# Antibody Fv design against a DUF768 domain-containing protein

The target is a DUF768 domain-containing protein from Acetobacteraceae.

Target sequence: MTGEDIDEWLDSWIEAHHQNWGEPSQAVAACLADAEKSGISPRDLNDAANGDLETYLQEEAEAIAEASDEAPEGF

Starting Fv, numbered sequentially along each chain: VH: QVQLVQSGAEVKKPGSSVKVSCKASGGTSTFIFVHWVRQAPGQGLEWMGEILPLIDWTDYNQRFKGRVTITADESTSTAYMELSSLRSEDTAVYYCARSQERSRGSYSDIWGQGTLVTVSS VL: DIVMTQTPLSLSVTPGQPASISCRSSQSLLFRNGSNGLHWYLQKPGQSPQLLIYEDSNRASGVPDRFSGSGSGTDFTLKISRVEAEDVGVYYCMQSYSDPFTFGQGTKLEIK

The predicted pose of the binder on its target:
Amino acid sequence: MTGEDIDEWLDSWIEAHHQNWGEPSQAVAACLADAEKSGISPRDLNDAANGDLETYLQEEAEAIAEASDEAPEGF
Amino acid sequence: QVQLVQSGAEVKKPGSSVKVSCKASGGTSTFIFVHWVRQAPGQGLEWMGEILPLIDWTDYNQRFKGRVTITADESTSTAYMELSSLRSEDTAVYYCARSQERSRGSYSDIWGQGTLVTVSS
Amino acid sequence: DIVMTQTPLSLSVTPGQPASISCRSSQSLLFRNGSNGLHWYLQKPGQSPQLLIYEDSNRASGVPDRFSGSGSGTDFTLKISRVEAEDVGVYYCMQSYSDPFTFGQGTKLEIK
Repeated sequence: MTGEDIDEWLDSWIEAHHQNWGEPSQAVAACLADAEKSGISPRDLNDAANGDLETYLQEEAEAIAEASDEAPEGF
Repeated sequence: QVQLVQSGAEVKKPGSSVKVSCKASGGTSTFIFVHWVRQAPGQGLEWMGEILPLIDWTDYNQRFKGRVTITADESTSTAYMELSSLRSEDTAVYYCARSQERSRGSYSDIWGQGTLVTVSS
Repeated sequence: DIVMTQTPLSLSVTPGQPASISCRSSQSLLFRNGSNGLHWYLQKPGQSPQLLIYEDSNRASGVPDRFSGSGSGTDFTLKISRVEAEDVGVYYCMQSYSDPFTFGQGTKLEIK
């Protein structure tokens, strides 16, 4: 799996889970466990997160929340 | 202050197994790798493998594949390394060491005191 | 496996004089974010290894500023600006870029 593949995997994982991942340490554990099932080692995942997976998850979730808009109903 | 305390020295016969423990005391970090490194008498350092106890993830140096098993018990803050089918060339001091994943690369800032394992007939 | 080659293997230094140890890797240790997976350890006589320098150039907690690391990619240097008696031991470089992690052969530093 290439570094670009891991970056894409991580972005997709964050999009899918950011609203429900609980405490930061639980989010880190869940992300690591899911990555391992996909063949991504903890070190490769952490490298994709600039060496600090916990902070990376928090910052990306905040960026997603800030970018969110409500869609109008019935269009 | 984090300390790693290892189990005591052992004398073993060829063909047997040894299990070395590494207990962490102090500290509060949970996202931590535990590494095992050995040093034969008068020789350099050799990385054997690691465990991330948070998710029970292990990785081994292929040179020890099939003979080394690394485990951890989060409830007692203790990691274990078991080496099977012992040979005389396995005589060495065995170290455990910890690294936190909050830094790039995997480097160990805290080391246990070492455990001498002697393999002789 | 990444081969780590240290030179010299032995150093004899007059107290107060500088010392320099080279470490070369068989492939680049440079991560995408610009950091290097290269670290330096000191093993004093009868002791466990202790971390001196992590990620090429960062001093570990409690390490005197007379120790410095430099280099990038495949060529790294540990310098001691003024050697003291407590610096005696074996210095190891270690790569954590790729499994299995590997150490250099060690450089024994003695006081002359």

All structures and binding effects described here are computed predictions, not measurements.

## Heavy CDR2 and the surroundings of target Arg43

The first variant, heavy p.Glu50Gln / light p.Phe101Tyr, is expected to be a weaker binder than the starting design. Heavy Glu50 forms a salt bridge with target Arg43, whereas the neutral glutamine only grazes it. Light Tyr101 rests against that arginine much as the phenylalanine does, and elsewhere light Arg32 loses its bridge to target Asp47. Lost charge pairing is a likely cause, though the two changes are not separated.

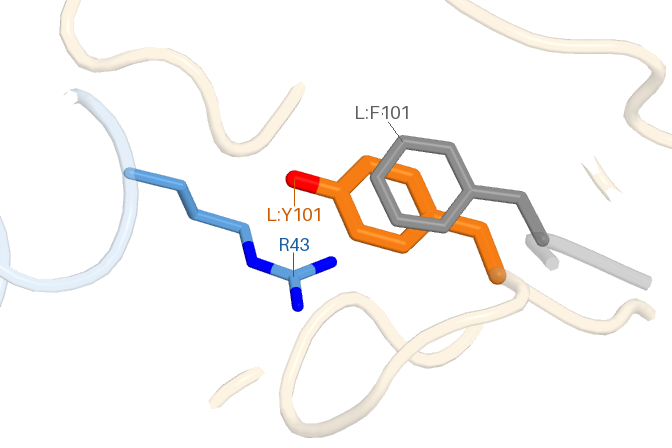
Light p.Phe101Tyr beside target Arg43, with the old side chain in gray, the new one in orange and the target in blue. Throughout, dashed lines are the polar contacts of just the one model drawn; some don't hold up in repeat predictions, and the text doesn't count them.

Heavy p.Trp57Gly is expected to hurt badly. The tryptophan lies against target Glu36 and Pro42, and without it the complex cannot be modelled reliably. Glycine removes a broad aromatic surface and may also loosen the loop.

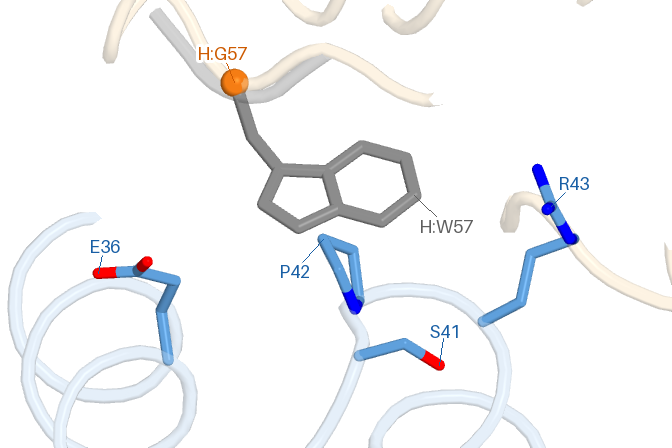
Heavy p.Trp57Gly, laid onto the earlier pose, with target Glu36, Ser41, Pro42 and Arg43.

For heavy p.Leu54Asp / heavy p.Ser106Lys, the predicted effect is strongly negative. Originally heavy Leu54 covers target Ala29, and heavy Ser106 brushes target Arg43. The variant has no dependable pose, so the explanation rests on chemistry: aspartate brings charge to a nonpolar contact, and lysine puts one positive charge near another. Either could be responsible.

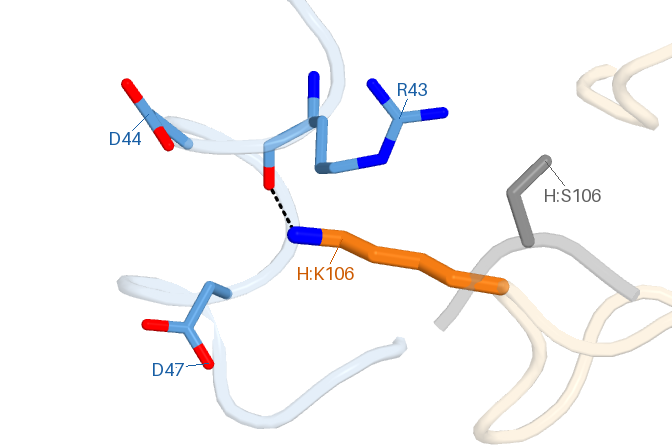
Heavy p.Ser106Lys with target Arg43, Asp44 and Asp47.

## Heavy CDR3, light CDR1 and the patch at target Ala29

Heavy p.Glu101Arg is expected to hurt. The glutamate has no consistent contact with the target, and the arginine variant cannot be placed with confidence, so contacts do not explain the result. The starting design remains the running best.

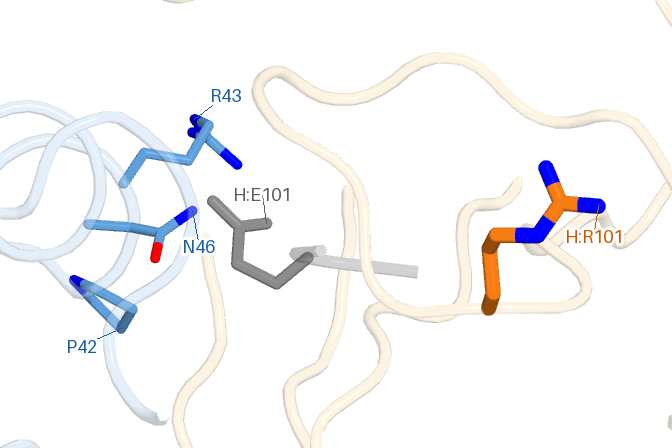
Heavy p.Glu101Arg, laid onto the earlier pose, with target Pro42, Arg43 and Asn46.

With heavy p.Glu50Met / light p.Arg32Asp, the Fv is expected to be a much weaker binder. Heavy Glu50 pairs with target Arg43, while light Arg32 touches target Gly3 and bridges to target Asp7 and Asp47. No reliable arrangement emerges afterwards. Methionine cannot form a salt bridge and aspartate would face two like charges, so both changes are plausible liabilities.

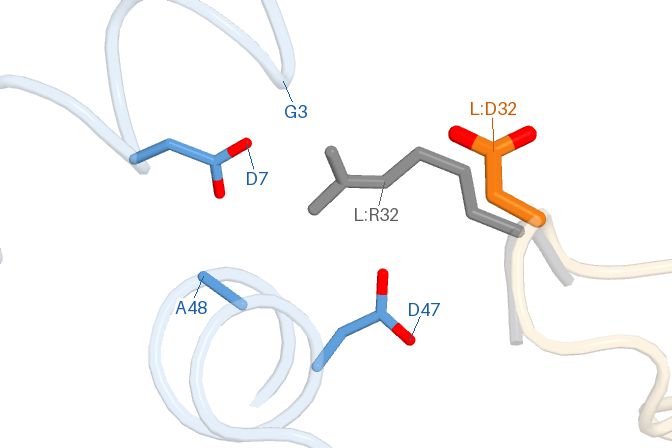
Light p.Arg32Asp, laid onto the earlier pose, with target Gly3, Asp7, Asp47 and Ala48.

Heavy p.Leu54Gly / light p.Asn33Leu has a large negative predicted effect. Glycine removes the side chain that covers target Ala29, and leucine replaces an asparagine that only just reaches target Asn50. The lost hydrophobic contact is a reasonable suspect, but the new pose is uncertain and neither change is tested alone.

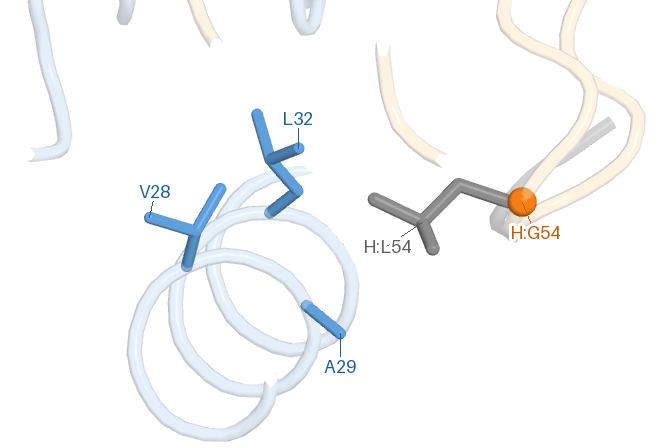
Heavy p.Leu54Gly with target Val28, Ala29 and Leu32.

Heavy p.Glu101Leu is expected to help, and it is carried forward in the running best. Where the glutamate has no steady partner, leucine nestles against target Leu32 and Asn46, and its backbone hydrogen-bonds to that asparagine. An uncharged side chain probably settles more easily on this partly nonpolar surface because it costs less to remove from water.

Nearby contacts shift too. Heavy Phe31 leaves target Leu32 and picks up target Ser25 and Glu54, while heavy Arg104 comes to rest on target Asp47, which loses its salt bridge with light Arg32.

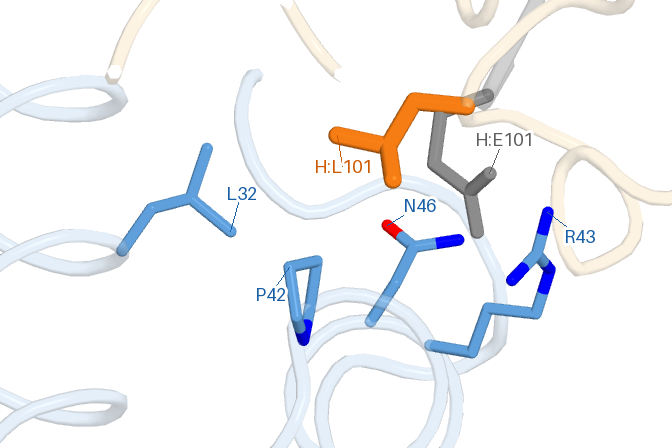
Heavy p.Glu101Leu with target Leu32, Pro42, Arg43 and Asn46.

At the same position, heavy p.Leu101Lys is expected to hurt severely. The leucine's contacts with target Leu32 and Asn46 give way to a complex with no trustworthy pose. Glutamate, arginine and lysine all fare worse than leucine, which suggests that charge of either sign suits this spot poorly.

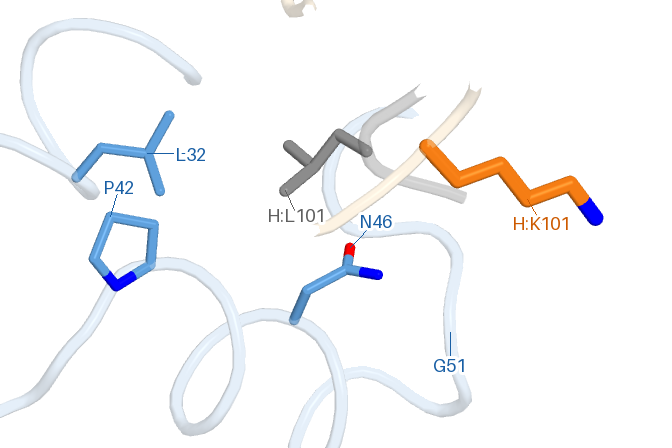
Heavy p.Leu101Lys, laid onto the earlier pose, with target Leu32, Pro42, Asn46 and Gly51.

The predicted effect of heavy p.His35Tyr / heavy p.Leu54Phe is strongly negative. Heavy Tyr35 leans on target Arg43 and hydrogen-bonds to it, where histidine hardly reaches, and heavy Phe54 keeps the contact with target Ala29. Heavy Arg102 gains a salt bridge to target Glu54, and heavy Arg104 moves from target Asp47 to target Asn50 and Gly51.

However, heavy Ile55 loses target Ala29, and heavy Ser103 loses a backbone hydrogen bond with target Gly51. The larger rings may displace their neighbours, though the cost cannot be assigned to either one.

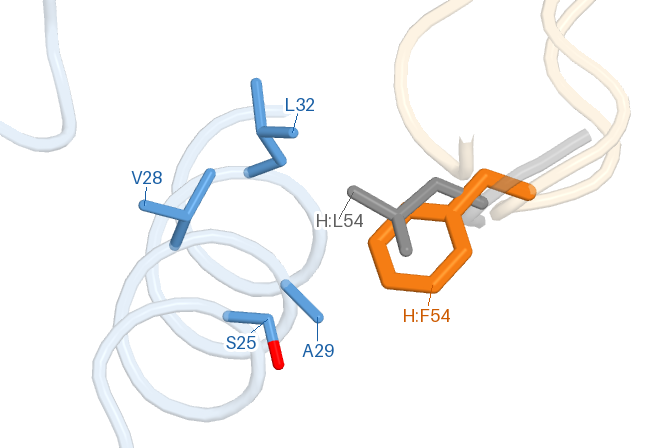
Heavy p.Leu54Phe with target Ser25, Val28, Ala29 and Leu32.

The variant heavy p.Ser106Pro / light p.Arg32Ser is expected to be a stronger binder, and both changes join heavy Leu101 in the running best. Beforehand, heavy Ser106 both touches and hydrogen-bonds to target Arg43; proline keeps only the packing. Light Ser32 gives up the arginine's contact with target Gly3 and its bridge to target Asp7.

Heavy Leu101 now reaches target Arg43 as light Phe101 eases away from it. Heavy Phe31 loses target Ser25, and heavy Ser103 loses its backbone bond to target Gly51. These contacts do not readily explain the gain. Proline may stiffen heavy CDR3 in a useful shape, but its share is not separated from that of light Ser32.

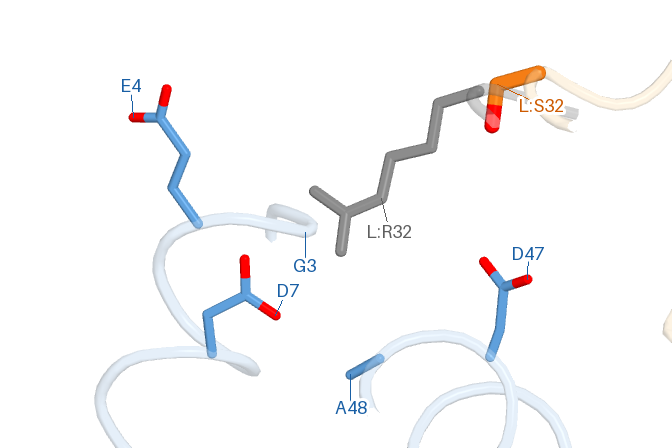
Light p.Arg32Ser with target Gly3, Glu4, Asp7, Asp47 and Ala48.

## Heavy CDR3 and light CDR3

Heavy p.Ser103Thr / light p.Phe101Leu is expected to hurt greatly. Both original residues only skim target Arg43. Afterwards heavy Thr103 sits marginally against target Asn46 and Gly51, and light Leu101 has no steady target partner. Light Asp99 gains a salt bridge to target Arg43, but heavy Arg104 loses its bridge to target Asp44 and heavy Ile55 leaves target Ala33, suggesting a shift across the interface.

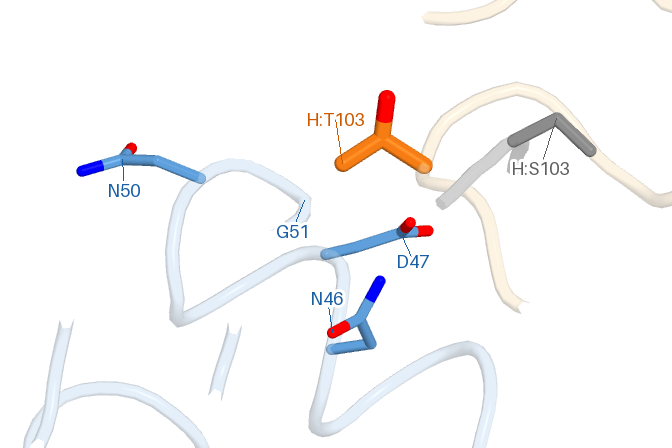
Heavy p.Ser103Thr, with the old binder laid onto the new pose, near target Asn46, Asp47, Asn50 and Gly51.

On its own, heavy p.Ser103Thr has a roughly neutral predicted effect and is not kept. Threonine grazes target Arg43 just as serine does, and a new salt bridge between heavy Arg102 and target Asp52 brings no evident benefit. The extra methyl group appears to be tolerated at this peripheral position.

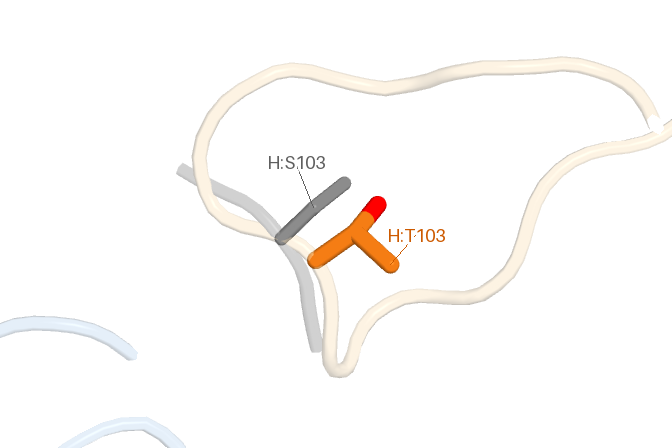
Heavy p.Ser103Thr, with no target residue close enough to be drawn.

Heavy p.Leu101Tyr is expected to give a far weaker binder. In the running best, the leucine fits against target Pro42, Arg43 and Asn46. Tyrosine keeps the packing and backbone hydrogen bond at target Asn46 but otherwise lies against target Leu32 and Leu53. Heavy Phe31 and Arg102 gain contacts, while heavy Arg104 loses its bridge to target Asp44. The ring is probably too large to sit as leucine does.

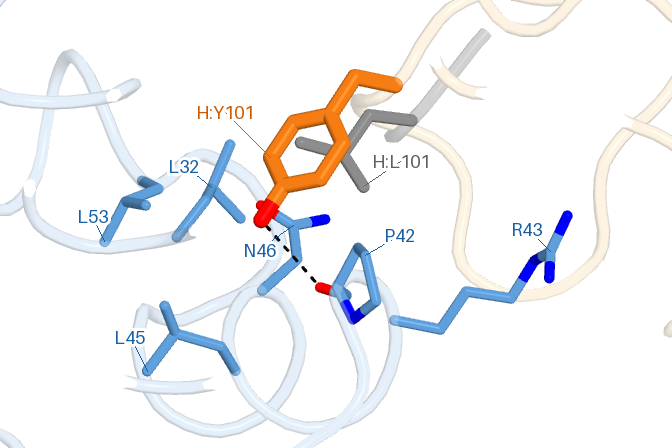
Heavy p.Leu101Tyr with target Leu32, Pro42, Arg43, Leu45, Asn46 and Leu53.

For light p.Phe101Leu alone, the predicted effect is strongly negative, enough to account for the earlier result alongside heavy Thr103. The faint contact with target Arg43 disappears, heavy Leu101 also loses that arginine, and heavy Arg104 parts from target Asp44. New packing by heavy Phe31, Phe33 and Trp57 does not compensate. The phenylalanine lies where the two chains meet, so it may support the loops around target Arg43 despite contacting it so little.

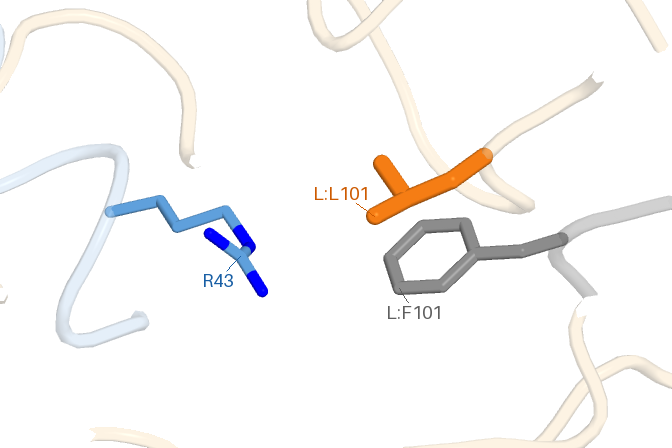
Light p.Phe101Leu beside target Arg43.

## The heavy loops along target Pro42 to Asp47

Together, heavy p.Ser103Thr / heavy p.Pro106Val are expected to hurt. Valine lies against target Arg43 as proline does, while heavy Thr103 lacks the serine's marginal contact. Heavy Arg102 gains a bridge to target Asp52, and heavy Arg104 loses the one to target Asp44. Since the threonine alone is about neutral, valine is the likelier cause, perhaps because it lacks proline's restraint on the backbone.

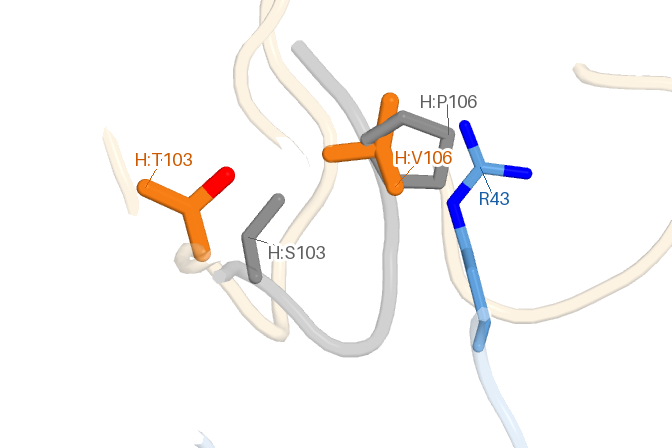
Heavy p.Ser103Thr / heavy p.Pro106Val with target Arg43.

Heavy p.Trp57Leu / heavy p.Leu101Gln is expected to be a much weaker binder. Both original side chains touch target Pro42, with the tryptophan also covering target Glu36 and the leucine target Arg43 and Asn46. The variant cannot be positioned reliably. Shrinking one side chain and making the other polar probably erodes this packing, though their separate costs are unknown.

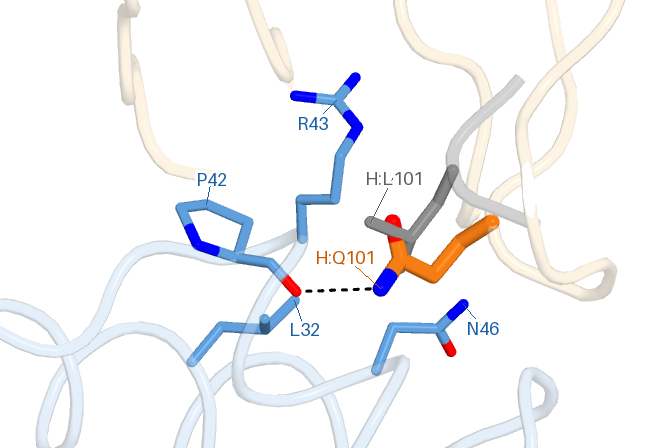
Heavy p.Leu101Gln with target Leu32, Pro42, Arg43 and Asn46.

The predicted effect of heavy p.Pro106Tyr is negative. Tyrosine keeps the contact with target Arg43 and adds hydrogen bonds to that residue's backbone and to target Asn46 and Asp47. Heavy Phe31, heavy Arg102 and light Phe101 also gain contacts. Yet heavy Leu101 comes away from target Pro42 and Arg43, and heavy Arg104 loses target Asp44. The added bonds seem not to repay the disturbance to the loop.

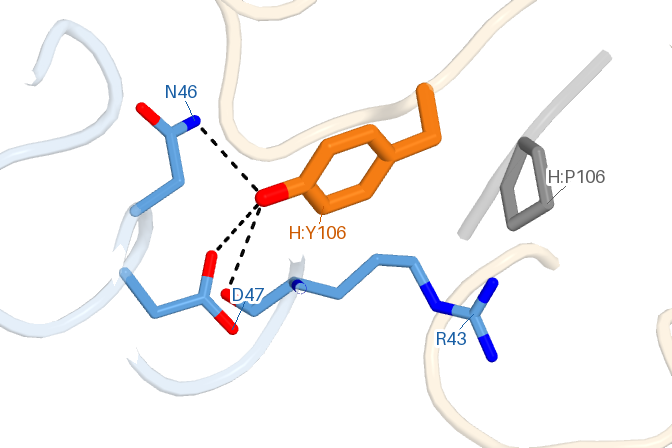
Heavy p.Pro106Tyr with target Arg43, Asn46 and Asp47.

## The whole interface

The best design overall carries heavy p.Glu101Leu / heavy p.Ser106Pro / light p.Arg32Ser. It is expected to be a much stronger binder than the starting Fv, and its interface is modelled with moderate confidence.

Final design: VH: QVQLVQSGAEVKKPGSSVKVSCKASGGTSTFIFVHWVRQAPGQGLEWMGEILPLIDWTDYNQRFKGRVTITADESTSTAYMELSSLRSEDTAVYYCARSQLRSRGPYSDIWGQGTLVTVSS VL: DIVMTQTPLSLSVTPGQPASISCRSSQSLLFSNGSNGLHWYLQKPGQSPQLLIYEDSNRASGVPDRFSGSGSGTDFTLKISRVEAEDVGVYYCMQSYSDPFTFGQGTKLEIK

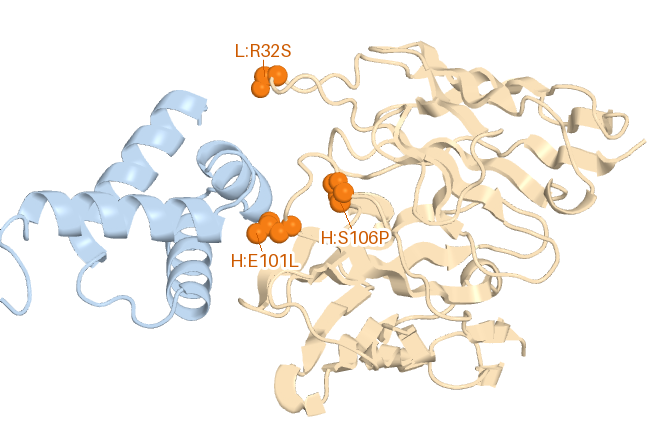
The final complex, with the target in pale blue, the binder in pale orange and the side chains that differ from the start as orange spheres.

The predictions favor a binder that surrounds target Arg43 with an acidic partner at heavy Glu50 and packing from heavy Phe33, Leu101 and Pro106. Leucine is the best residue tried at heavy position 101, and proline is preferred to valine or tyrosine at heavy 106. Nonpolar heavy Phe31, Leu54 and Ile55 cover target Val28, Ala29, Leu32 and Ala33, while heavy Leu52 and the large ring of heavy Trp57 cover target Pro42. Heavy Arg104 supplies a positive charge for target Asp44 and Asp47. Light position 101 favors phenylalanine over leucine, whereas the salt bridging of light Arg32 appears dispensable, at least alongside heavy Pro106.

The predictions argue against charge or a bulky ring at heavy 101 and against stripping the side chain from heavy 57. Less directly, since the evidence comes from paired changes, they also disfavor neutralizing heavy Glu50 or replacing heavy Leu54. Extra hydrogen bonds and salt bridges are not expected to help when they come at the expense of this core fit.